User: The target is bacterial acyl carrier protein, and the binder is an antibody Fv made of a VH and a VL, each numbered sequentially along its own chain.

Target sequence: MSQVNQRVRQLLSDVLGVPVEQIGEKATRDDFQNWDSAANVQLLMAIEGEFGVTLSVDDAADLLSVELIVAILTERGVS

Starting template: VH: EVQLQQSGPELVKPGASVKISCKTSGYDFTSHDIYWVKQSLGKSLEWIGGNLIGIGMTTYKQFFKGKATLTVDKSSSTAYMELRSLTSEDSAVYYCARESSESSEVMDFWGQGTSVTVSS VL: DIVMTQSQKFMSTSVGDRVSVTCKSSQNIDNFLAWYQQKPGQSPKALIYSASTRFSGVPDHFTGSGSGTDFTLTISNVQSADLAEYFCQQYYSDPPTFGGGTKLEIK

Predicted complex (target, then binder):
């Protein structure tokens, strides 16, 4: 699912204002100081818009790493 | 030195189960996913699924749901694949392989393979 | 699933030759393509990722090219150690899928 990973990293790049090249395929919130709760609200909206999905409250609480976000999207049928 | 050491060959009867181990060394086990690949005689490689170790999840190709069960033991840095209800179609060499540092779902280090032969 | 086709199942060559192994995907996969080498009796070895980028330690006489649906692995100045089966793999969408392989033999 590397194209989904790439698209998630691009969304995160846009939200955080960080070049996408600095966001690894397994990047976590701990890797970026500006990846806080406010950023996650923006990220949630960006993900829902990009992939045409609606994430649950539990899914939204799990926006903790690129890999986990991709796994959630996979469970929601994104390929 | 990165190494993936798989358990030895299996000769089994139809309907049996086997559990293949993949012991890793030379890197942080939780830093890389482990994928499983089937190679039947005279045929191509077929991706089975993956242990997404860092996030505690597994993923499967649809065909292998119900056939394969992927688990890990973090304390021993070992991944496992159990194959159940074996038939002659399951006879193959099975590989575990490590997710590359360069790209997810590309496999840089492979185990030596485990031959599974299902005979009546 | 994305079907990967390697239309040449066998290729014969001589040491010193240049050969091209082709791979075609059933849909656009951008550059999400890898090449593997499998020598007889051995497990696969990764050669190329992102269609054209060599893994560390892979000799520079292996060259990957292509994007979208048509991909090529070129082996220039073939050596006896290059006698193997070569597989392409897409990783654009799950599940990752492999081509049928191309066996390279010496005349």
């Amino acid at each position: 699912m590397s194209q989904v990973n790439q698209r998630v990293r691009q969304l995160l790049s846009d939200v955080l204002g960080v070049p996408v090249e600095q966001i690894g395929e397994k990047a976590t919130r701990d890797d970026f100081q500006n990846w806080d709760s406010a950023a996650n609200v923006q990220l949630l909206m960006a993900i829902e818009g990009e992939f045409g999905v609606t994430l649950s409250v539990d899914d939204a609480a799990d926006l903790l790493s690129v890999e986990l976000i991709v796994a959630i999207l996979t469970e929601r049928g994104v390929s | 030195e990165v190494q993936l050491q798989q358990s030895g060959p299996e000769l089994v009867k139809p309907g049996a189960s086997v559990k293949i181990s993949c012991k890793t060394s030379g890197y942080d086990f939780t830093s890389h996913d482990i994928y499983w690949v089937k190679q039947s005689l005279g045929k191509s490689l077929e991706w089975i699924g993956g242990n997404l170790i860092g996030i505690g999840m597994t993923t499967y190709k649809q065909f292998f749901k119900g056939k394969a069960t992927l688990t890990v033991d973090k304390s021993s840095s070992t991944a496992y694949m159990e194959l159940r209800s074996l038939t002659s179609e399951d006879s193959a060499v099975y590989y575990c392989a490590r997710e590359s540092s360069e790209s997810s779902e590309v496999m840089d280090f492979w185990g030596q393979g485990t031959s599974v032969t299902v005979s009546s | 699933d994305i079907v990967m086709t390697q239309s040449q199942k066998f290729m014969s060559t001589s040491v010193g030759d240049r050969v091209s192994v082709t791979c075609k995907s059933s849909q656009n996969i951008d550059n999400f393509l890898a090449w593997y080498q499998q020598k007889p009796g051995q497990s696969p070895k990764a050669l190329i990722y992102s269609a054209s980028t060599r893994f560390s330690g892979v000799p520079d006489h292996f060259t990957g090219s292509g994007s979208g649906t048509d991909f090529t692995l070129t082996i220039s100045n073939v050596q006896s150690a290059d006698l193997a089966e070569y597989f392409c793999q897409q990783y654009y969408s799950d599940p990752p899928t492999f081509g049928g392989g191309t066996k390279l033999e010496i005349k």

All structures and effects discussed here are inferred by computer from a model's view of the interface, and none has been measured.

The first step joins two substitutions in VL, F32R + D94P. What do they do?

Reply: In the template, VL Phe32 packs against target Ser2, Gln3 and Gln6. VL Asp94 packs on target Met1 and hydrogen-bonds to its backbone through its side chain. Replacing both is predicted to be strongly harmful, so the template stays as it was. The model no longer places the antibody with confidence, leaving no reliable new contacts to read. Swapping a nonpolar ring for a charged chain may cost packing, but the pair can't be separated.

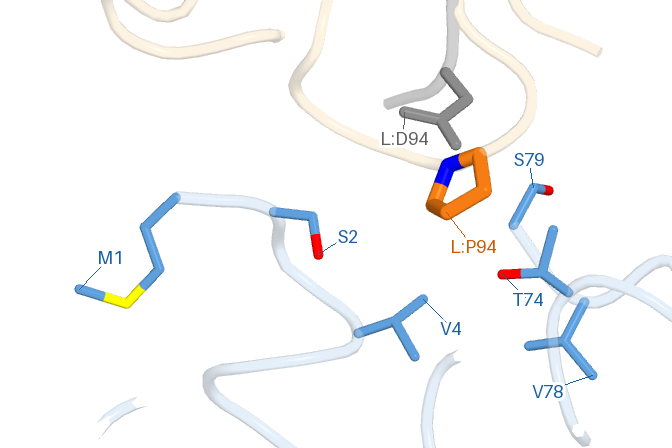
VL D94P near target Met1, Ser2, Val4, Thr74, Val78 and Ser79, with the old side chain gray, the new one orange and the target blue. These views use one predicted model apiece and draw its polar contacts as dashes; only those that persist from model to model count as bonds in the text.

User: What about F32M in VL, on its own?

Reply: This replaces the same Phe32, with its packing on target Ser2, Gln3 and Gln6. The substitution is predicted to be harmless, with affinity about level, and the template is kept. Met32 packs on the same three target residues, although VH Ser104 loses its backbone hydrogen bond to target Ser2. Methionine is probably large and nonpolar enough to stand in for the ring.

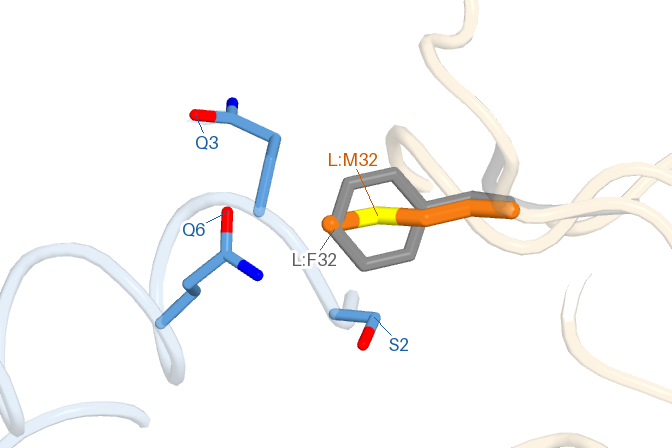
VL F32M beside target Ser2, Gln3 and Gln6.

User: And F32S in VL, at the same position?

Reply: Once more the starting point is Phe32 lying on target Ser2, Gln3 and Gln6. Here a large loss of affinity is expected, and the template does not change. The predicted complex becomes too uncertain to yield trustworthy contacts for Ser32. Since this is a single substitution, the loss belongs to it: serine is likely too small and too polar to replace the packing that phenylalanine provides.

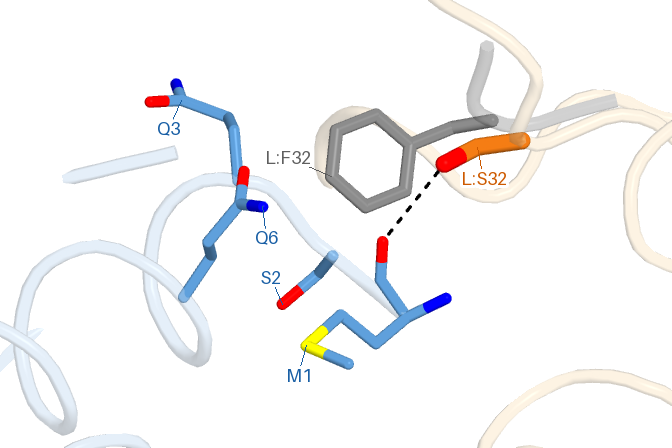
VL F32S near target Met1, Ser2, Gln3 and Gln6.

User: The next step spans both chains: VH M57F + VH S104F + VL D94T.

Reply: VH Met57 packs on target Ala71 and Glu75. VH Ser104 makes backbone hydrogen bonds to target Ser2 and Glu25, plus a side-chain hydrogen bond to Glu25. VL Asp94 holds target Met1 by packing and a hydrogen bond.

Together, the three are expected to reduce affinity, and the template is retained. Phe57 adds target Leu68 to its packing, Phe104 keeps the backbone bonds and packs on Lys26 and Glu67, and Thr94 packs on Met1 and Thr74. The side-chain hydrogen bonds at 104 and 94 are gone, which may matter, but added packing elsewhere means the contacts don't clearly explain the result.

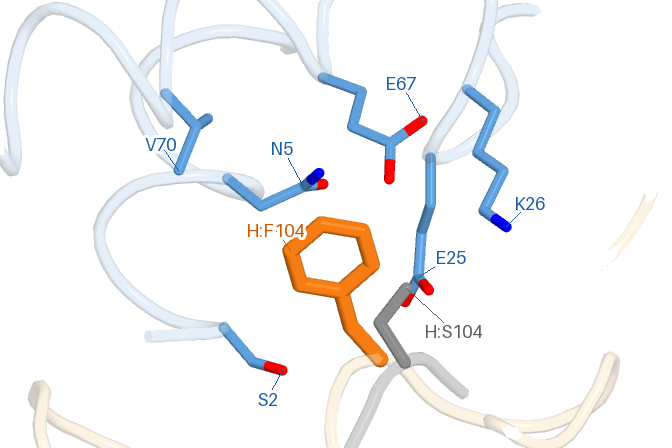
VH S104F with target Ser2, Asn5, Glu25, Lys26, Glu67 and Val70.

User: Now try VH I55V + VH E105M + VL D94N.

Reply: VH Ile55 packs on target Glu67 and Leu68. VH Glu105 uses its side chain to hydrogen-bond to the backbone of target Met1, the same residue that VL Asp94 holds. The trio is predicted to be severely harmful, and the template stands. No dependable arrangement emerges for any of the three new residues. One possible factor is that methionine at 105 cannot offer glutamate's charged, hydrogen-bonding group, but no single substitution can be blamed.

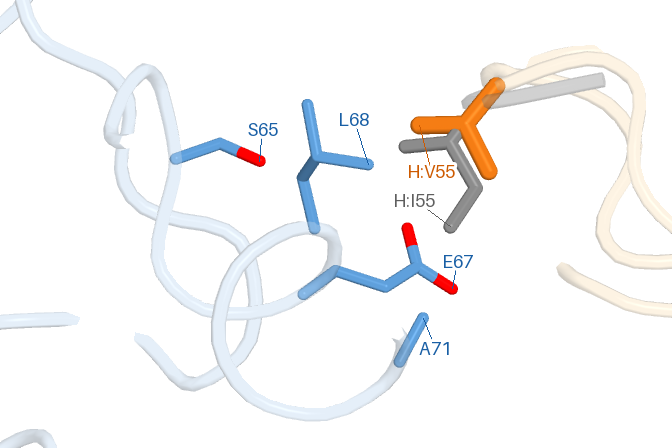
VH I55V, laid onto the earlier design's pose, near target Ser65, Glu67, Leu68 and Ala71.

User: What follows from Y91N + S93W, both in VL?

Reply: VL Tyr91 packs on target Ser2 and shares a backbone-to-backbone hydrogen bond with it. VL Ser93 has only slight contact with target Met1, Gln3 and Ser79. A large drop in affinity is expected, so the template carries on unchanged. The model loses confidence in how the antibody sits. Asparagine lacks tyrosine's aromatic surface, and tryptophan is far bulkier than serine; either change could contribute, and this step cannot say which.

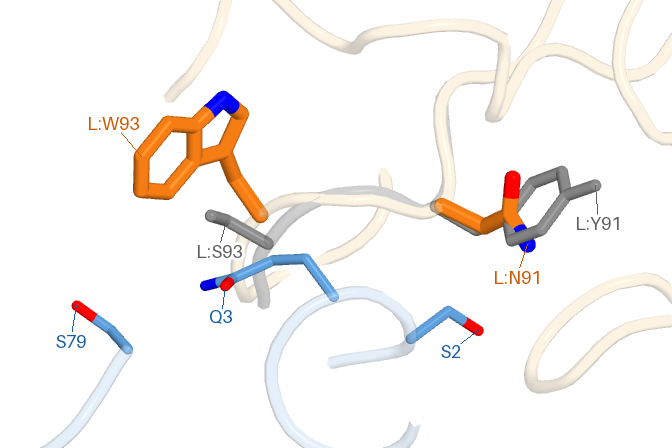
VL Y91N and S93W, laid onto the earlier design's pose, near target Ser2, Gln3 and Ser79.

User: Three VL positions change next: F32Q + Y91T + Y92Q.

Reply: All three old residues are aromatic. Phe32 packs on target Ser2, Gln3 and Gln6; Tyr91 packs on Ser2; Tyr92 packs on Gln3. Both tyrosines also pair with those target residues backbone to backbone. This combination is predicted to be strongly harmful and is not carried forward. Its contacts cannot be read reliably. Removing three rings at once probably strips away much of the light chain's packing, though their individual shares are unknown.

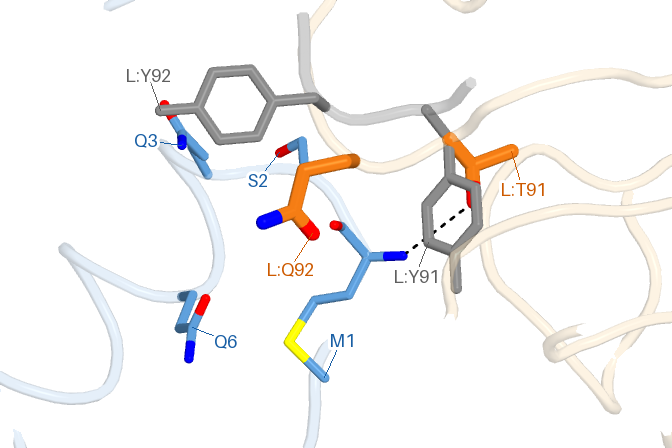
VL Y91T and Y92Q near target Met1, Ser2, Gln3 and Gln6.

User: How does VH E105G + VL F32Y fare?

Reply: VH Glu105 hydrogen-bonds to the backbone of target Met1, while VL Phe32 packs on target Ser2, Gln3 and Gln6. The pair is expected to reduce affinity greatly, leaving the template in place. Again the modelled binding arrangement is not trustworthy. Glycine has no side chain with which to keep the Met1 hydrogen bond, a plausible part of the loss. Tyrosine keeps a ring but adds a polar hydroxyl, and its own effect is not isolated.

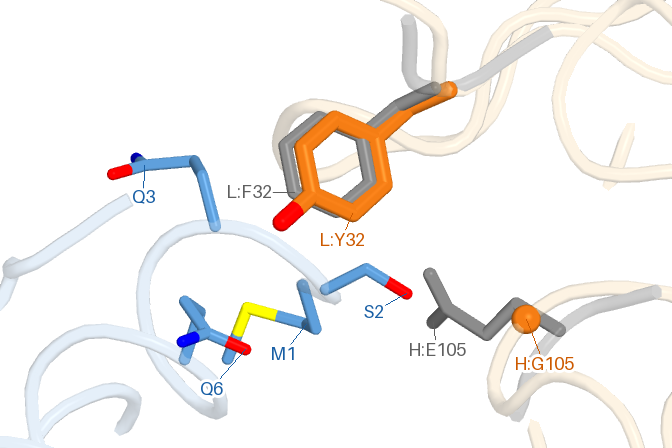
VL F32Y and VH E105G near target Met1, Ser2, Gln3 and Gln6.

User: Then VH L52T + VH E99K + VL Y92H?

Reply: VH Leu52 only grazes target Glu67. VH Glu99 forms a salt bridge with target Lys26, although it also lies near the like-charged Glu25. VL Tyr92 packs on target Gln3 and bonds to it through the backbone. Predicted affinity falls sharply, and the template remains. No new contacts can be read with confidence. Lysine at 99 would put positive charge where the template pairs a negative one with Lys26, so repulsion is a reasonable suspicion, but the other two substitutions may also contribute.

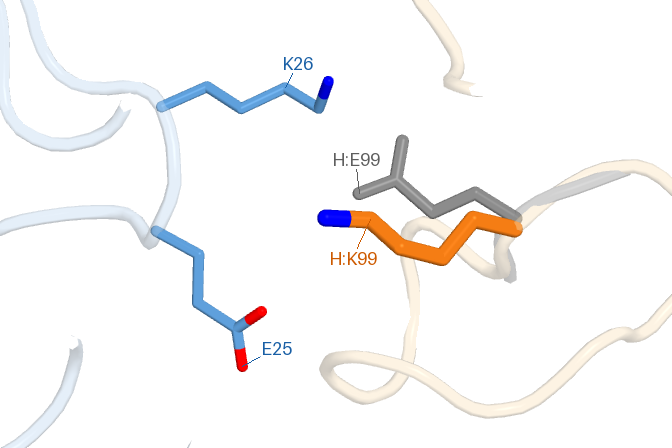
VH E99K, laid onto the earlier design's pose, near target Glu25 and Lys26.

User: Next is a single VH substitution, D33I.

Reply: Asp33 has a mixed position: it forms a salt bridge with target Lys26 but sits close to target Glu67, which has the same charge. D33I is predicted to be harmful, and the template is not replaced. Ile33 has only marginal contact with Glu67. VL Tyr91 and Tyr92 gain hydrogen bonds to target Ser2 through their backbones, while VH Ser104 loses its own. The likely cost is the salt bridge, which a nonpolar side chain cannot make.

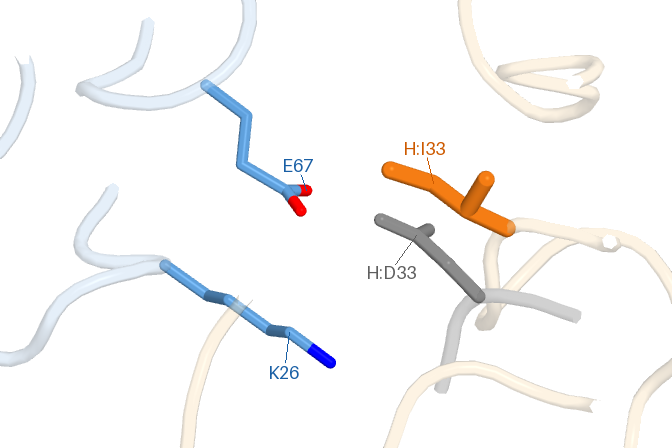
VH D33I near target Lys26 and Glu67.

User: Does D33L in VH behave the same way?

Reply: It removes the same Asp33, with its salt bridge to target Lys26 and its unfavorable closeness to Glu67. The harm is predicted to be larger this time, and the template holds. Unlike with isoleucine, the model cannot settle on a convincing placement. Leucine also lacks a charge for Lys26, which fits the direction of the result; why it should fare worse than isoleucine is not clear from the contacts.

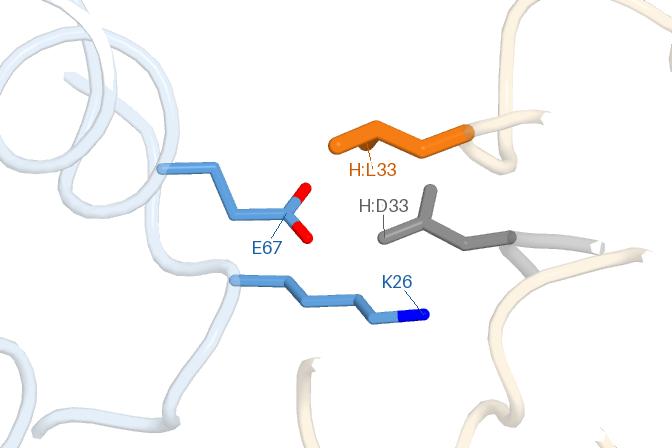
VH D33L near target Lys26 and Glu67.

User: What of I55T + E105H, both in VH?

Reply: Ile55 packs on target Glu67 and Leu68, and Glu105 hydrogen-bonds to the backbone of target Met1. Changing both is expected to weaken binding severely, so the template is unchanged. The modelled complex is too uncertain to show what the new residues touch. Threonine is more polar than isoleucine and may suit Leu68 less well, but the change at 105 came with it, and the two effects cannot be told apart.

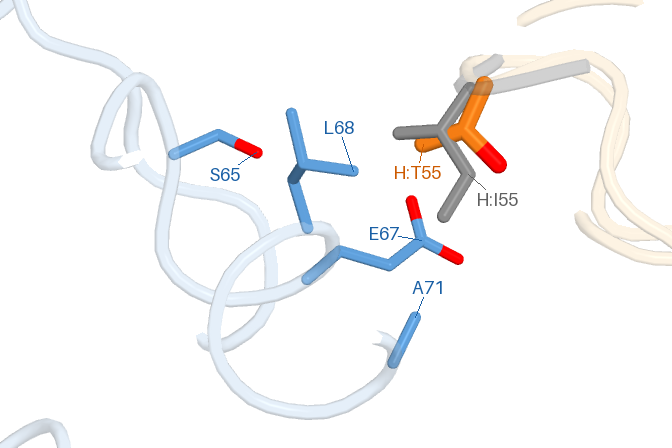
VH I55T, laid onto the earlier design's pose, near target Ser65, Glu67, Leu68 and Ala71.

User: Consider VH S104M + VL S93N + VL D94H.

Reply: VH Ser104 hydrogen-bonds to target Ser2 and Glu25, VL Ser93 makes only light contact, and VL Asp94 packs on and hydrogen-bonds to target Met1. The trio is predicted to be helpful, and it becomes the new template.

Met104 keeps its backbone bond to Glu25 and packs on Glu25, Lys26 and Glu67. Asn93 hydrogen-bonds to Gln3 and packs on Ser79; His94 packs on Met1 and Thr74. VH Glu105 now packs on Met1 too. Some contacts are lost, including the backbone bond from 104 to Ser2. Broader side-chain contact probably outweighs them, with credit shared among the three.

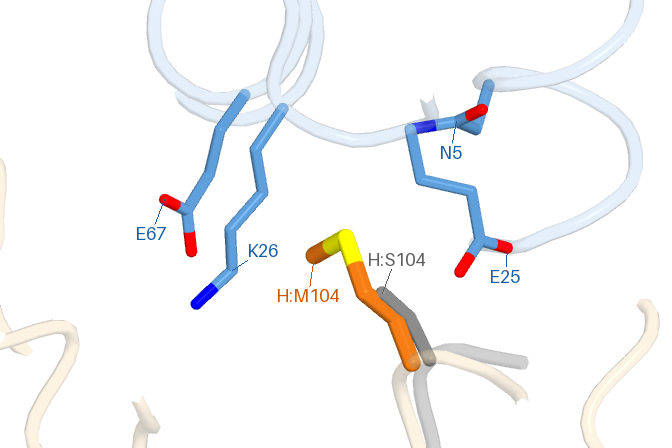
VH S104M near target Asn5, Glu25, Lys26 and Glu67.

User: In that new template, what does VL F32S do?

Reply: Phe32 still packs on target Ser2, Gln3 and Gln6 here. The substitution is again expected to reduce affinity, though less drastically than in the starting template, and it is not adopted. This time the complex is modelled clearly enough to see Ser32 hydrogen-bond to Ser2. That one polar contact probably does not make up for the lost packing.

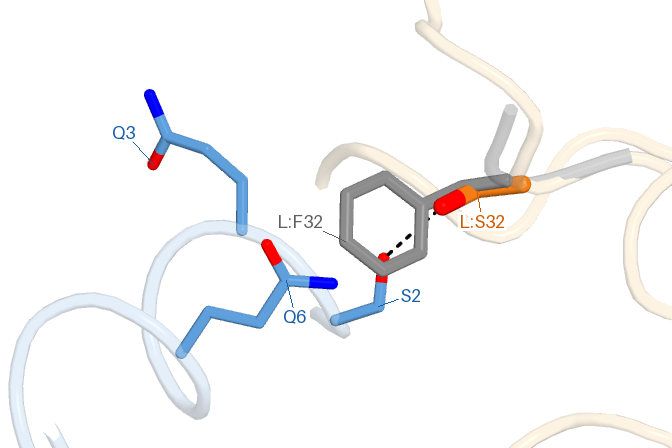
VL F32S near target Ser2, Gln3 and Gln6.

User: Now VH D33N + VL F32M.

Reply: VH Asp33 has its salt bridge to target Lys26 and its like-charge clash with Glu67; VL Phe32 packs on Ser2, Gln3 and Gln6. Together the substitutions are predicted to be helpful, and the template is updated to include both.

Asn33 hydrogen-bonds to Glu67, and Met32 packs on Ser2 and Gln3. VL Tyr92 gains a backbone pairing with Ser2, but VH Glu99 now lies near Glu67, an unfavorable match. Neutral asparagine likely eases the repulsion that aspartate faced. F32M was harmless alone in the starting template, which hints that D33N matters here without proving it.

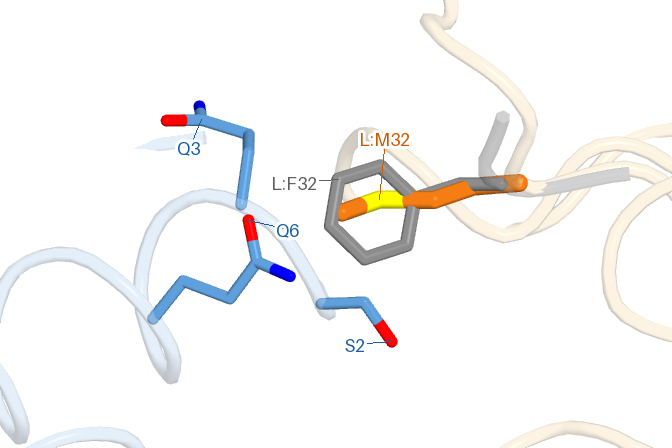
VL F32M near target Ser2, Gln3 and Gln6.

User: What happens with M57R in VH?

Reply: In the current template, Met57 packs on target Ala71. Its replacement is expected to enhance affinity, and the template now carries Arg57. The new side chain forms salt bridges with target Asp62 and Glu75 and packs on Leu68. Nothing else was changed, so the gain belongs to this substitution. The probable reason is charge: a positive residue now faces two negative ones.

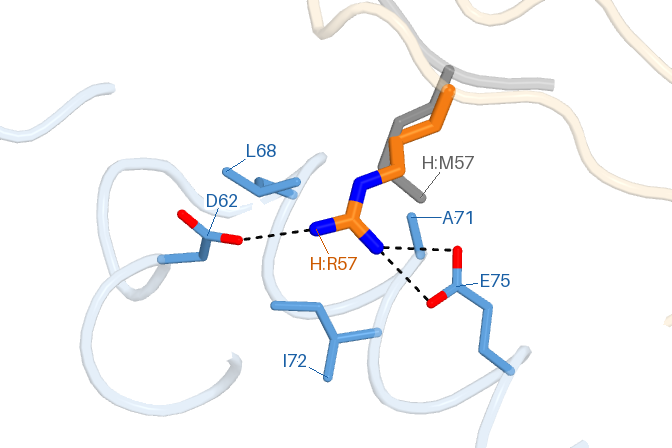
VH M57R near target Asp62, Leu68, Ala71, Ile72 and Glu75.

User: And Y91A in VL?

Reply: Tyr91 packs on target Ser2 and shares a backbone-to-backbone hydrogen bond with it. Cutting it back to alanine is predicted to be strongly harmful, so the template keeps its tyrosine. The model no longer gives a reliable arrangement. As a lone substitution, this points to the tyrosine side chain itself, whose large aromatic surface alanine cannot supply.

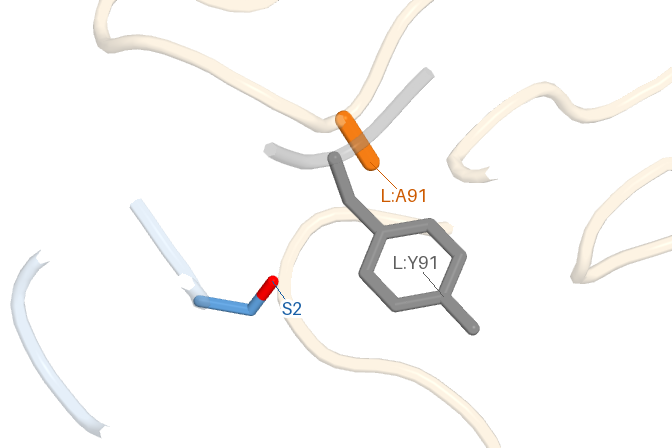
VL Y91A near target Ser2.

User: Then M104Y in VH?

Reply: Met104 packs on target Glu25, Lys26 and Glu67, and its backbone hydrogen-bonds to Glu25. Tyrosine is predicted to be harmful here, and the template is left alone. Tyr104 packs on Met1, Lys26 and Glu67, but both the packing and the backbone bond to Glu25 disappear. Losing those is the likely cost; the bulkier, rigid ring may not fit as methionine does.

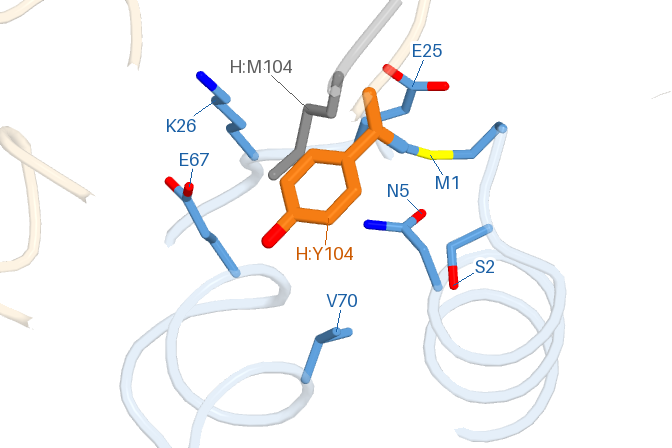
VH M104Y near target Met1, Ser2, Asn5, Glu25, Lys26, Glu67 and Val70.

User: Which design comes out best overall?

Reply: The best is the template reached with M57R. It carries D33N, M57R and S104M in VH, and F32M, S93N and D94H in VL. Its predicted affinity is far better than the starting design's.

Best design: VH: EVQLQQSGPELVKPGASVKISCKTSGYDFTSHNIYWVKQSLGKSLEWIGGNLIGIGRTTYKQFFKGKATLTVDKSSSTAYMELRSLTSEDSAVYYCARESSESMEVMDFWGQGTSVTVSS VL: DIVMTQSQKFMSTSVGDRVSVTCKSSQNIDNMLAWYQQKPGQSPKALIYSASTRFSGVPDHFTGSGSGTDFTLTISNVQSADLAEYFCQQYYNHPPTFGGGTKLEIK

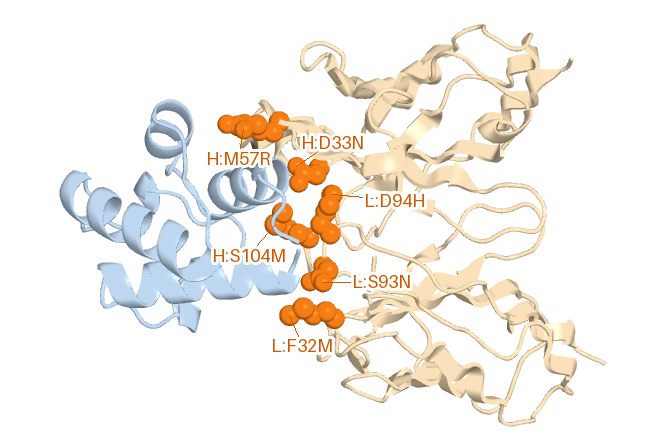
The whole final complex, with the target pale blue, the antibody pale orange, and the side chains that differ from the start shown as orange spheres.

User: So what does this target want from a binder?

Reply: The predictions favor a light chain that covers the start of the target, around Met1 to Gln6, with nonpolar and aromatic surface. VL 32 wants a large nonpolar side chain: phenylalanine and methionine both serve, while serine is harmful in two templates. VL 91 should stay tyrosine, since alanine alone is strongly harmful. Tyr92 also looks worth keeping, though it was changed only within harmful combinations. Asn93 and His94 arrived in a helpful trio, so their separate value is unknown.

On the heavy chain, charge matters most. Position 57 favors arginine, facing target Asp62 and Glu75. Position 33 favors a polar side chain near Lys26 and Glu67: isoleucine and leucine are harmful, and asparagine appears in a helpful pair. Glu99 pairs with Lys26, and reversing its charge looks risky, though that was tested only alongside other changes.

At 104, methionine suits the site better than tyrosine, and phenylalanine appeared only in a harmful trio. Ile55 and Glu105 are best left alone: every combination that altered them is predicted to be strongly harmful, even if none isolates either one.

In short, the predictions favor keeping the light chain's packing, matching positive charge to the target's acidic patch, and avoiding small replacements at VL 32 and 91 or nonpolar ones at VH 33.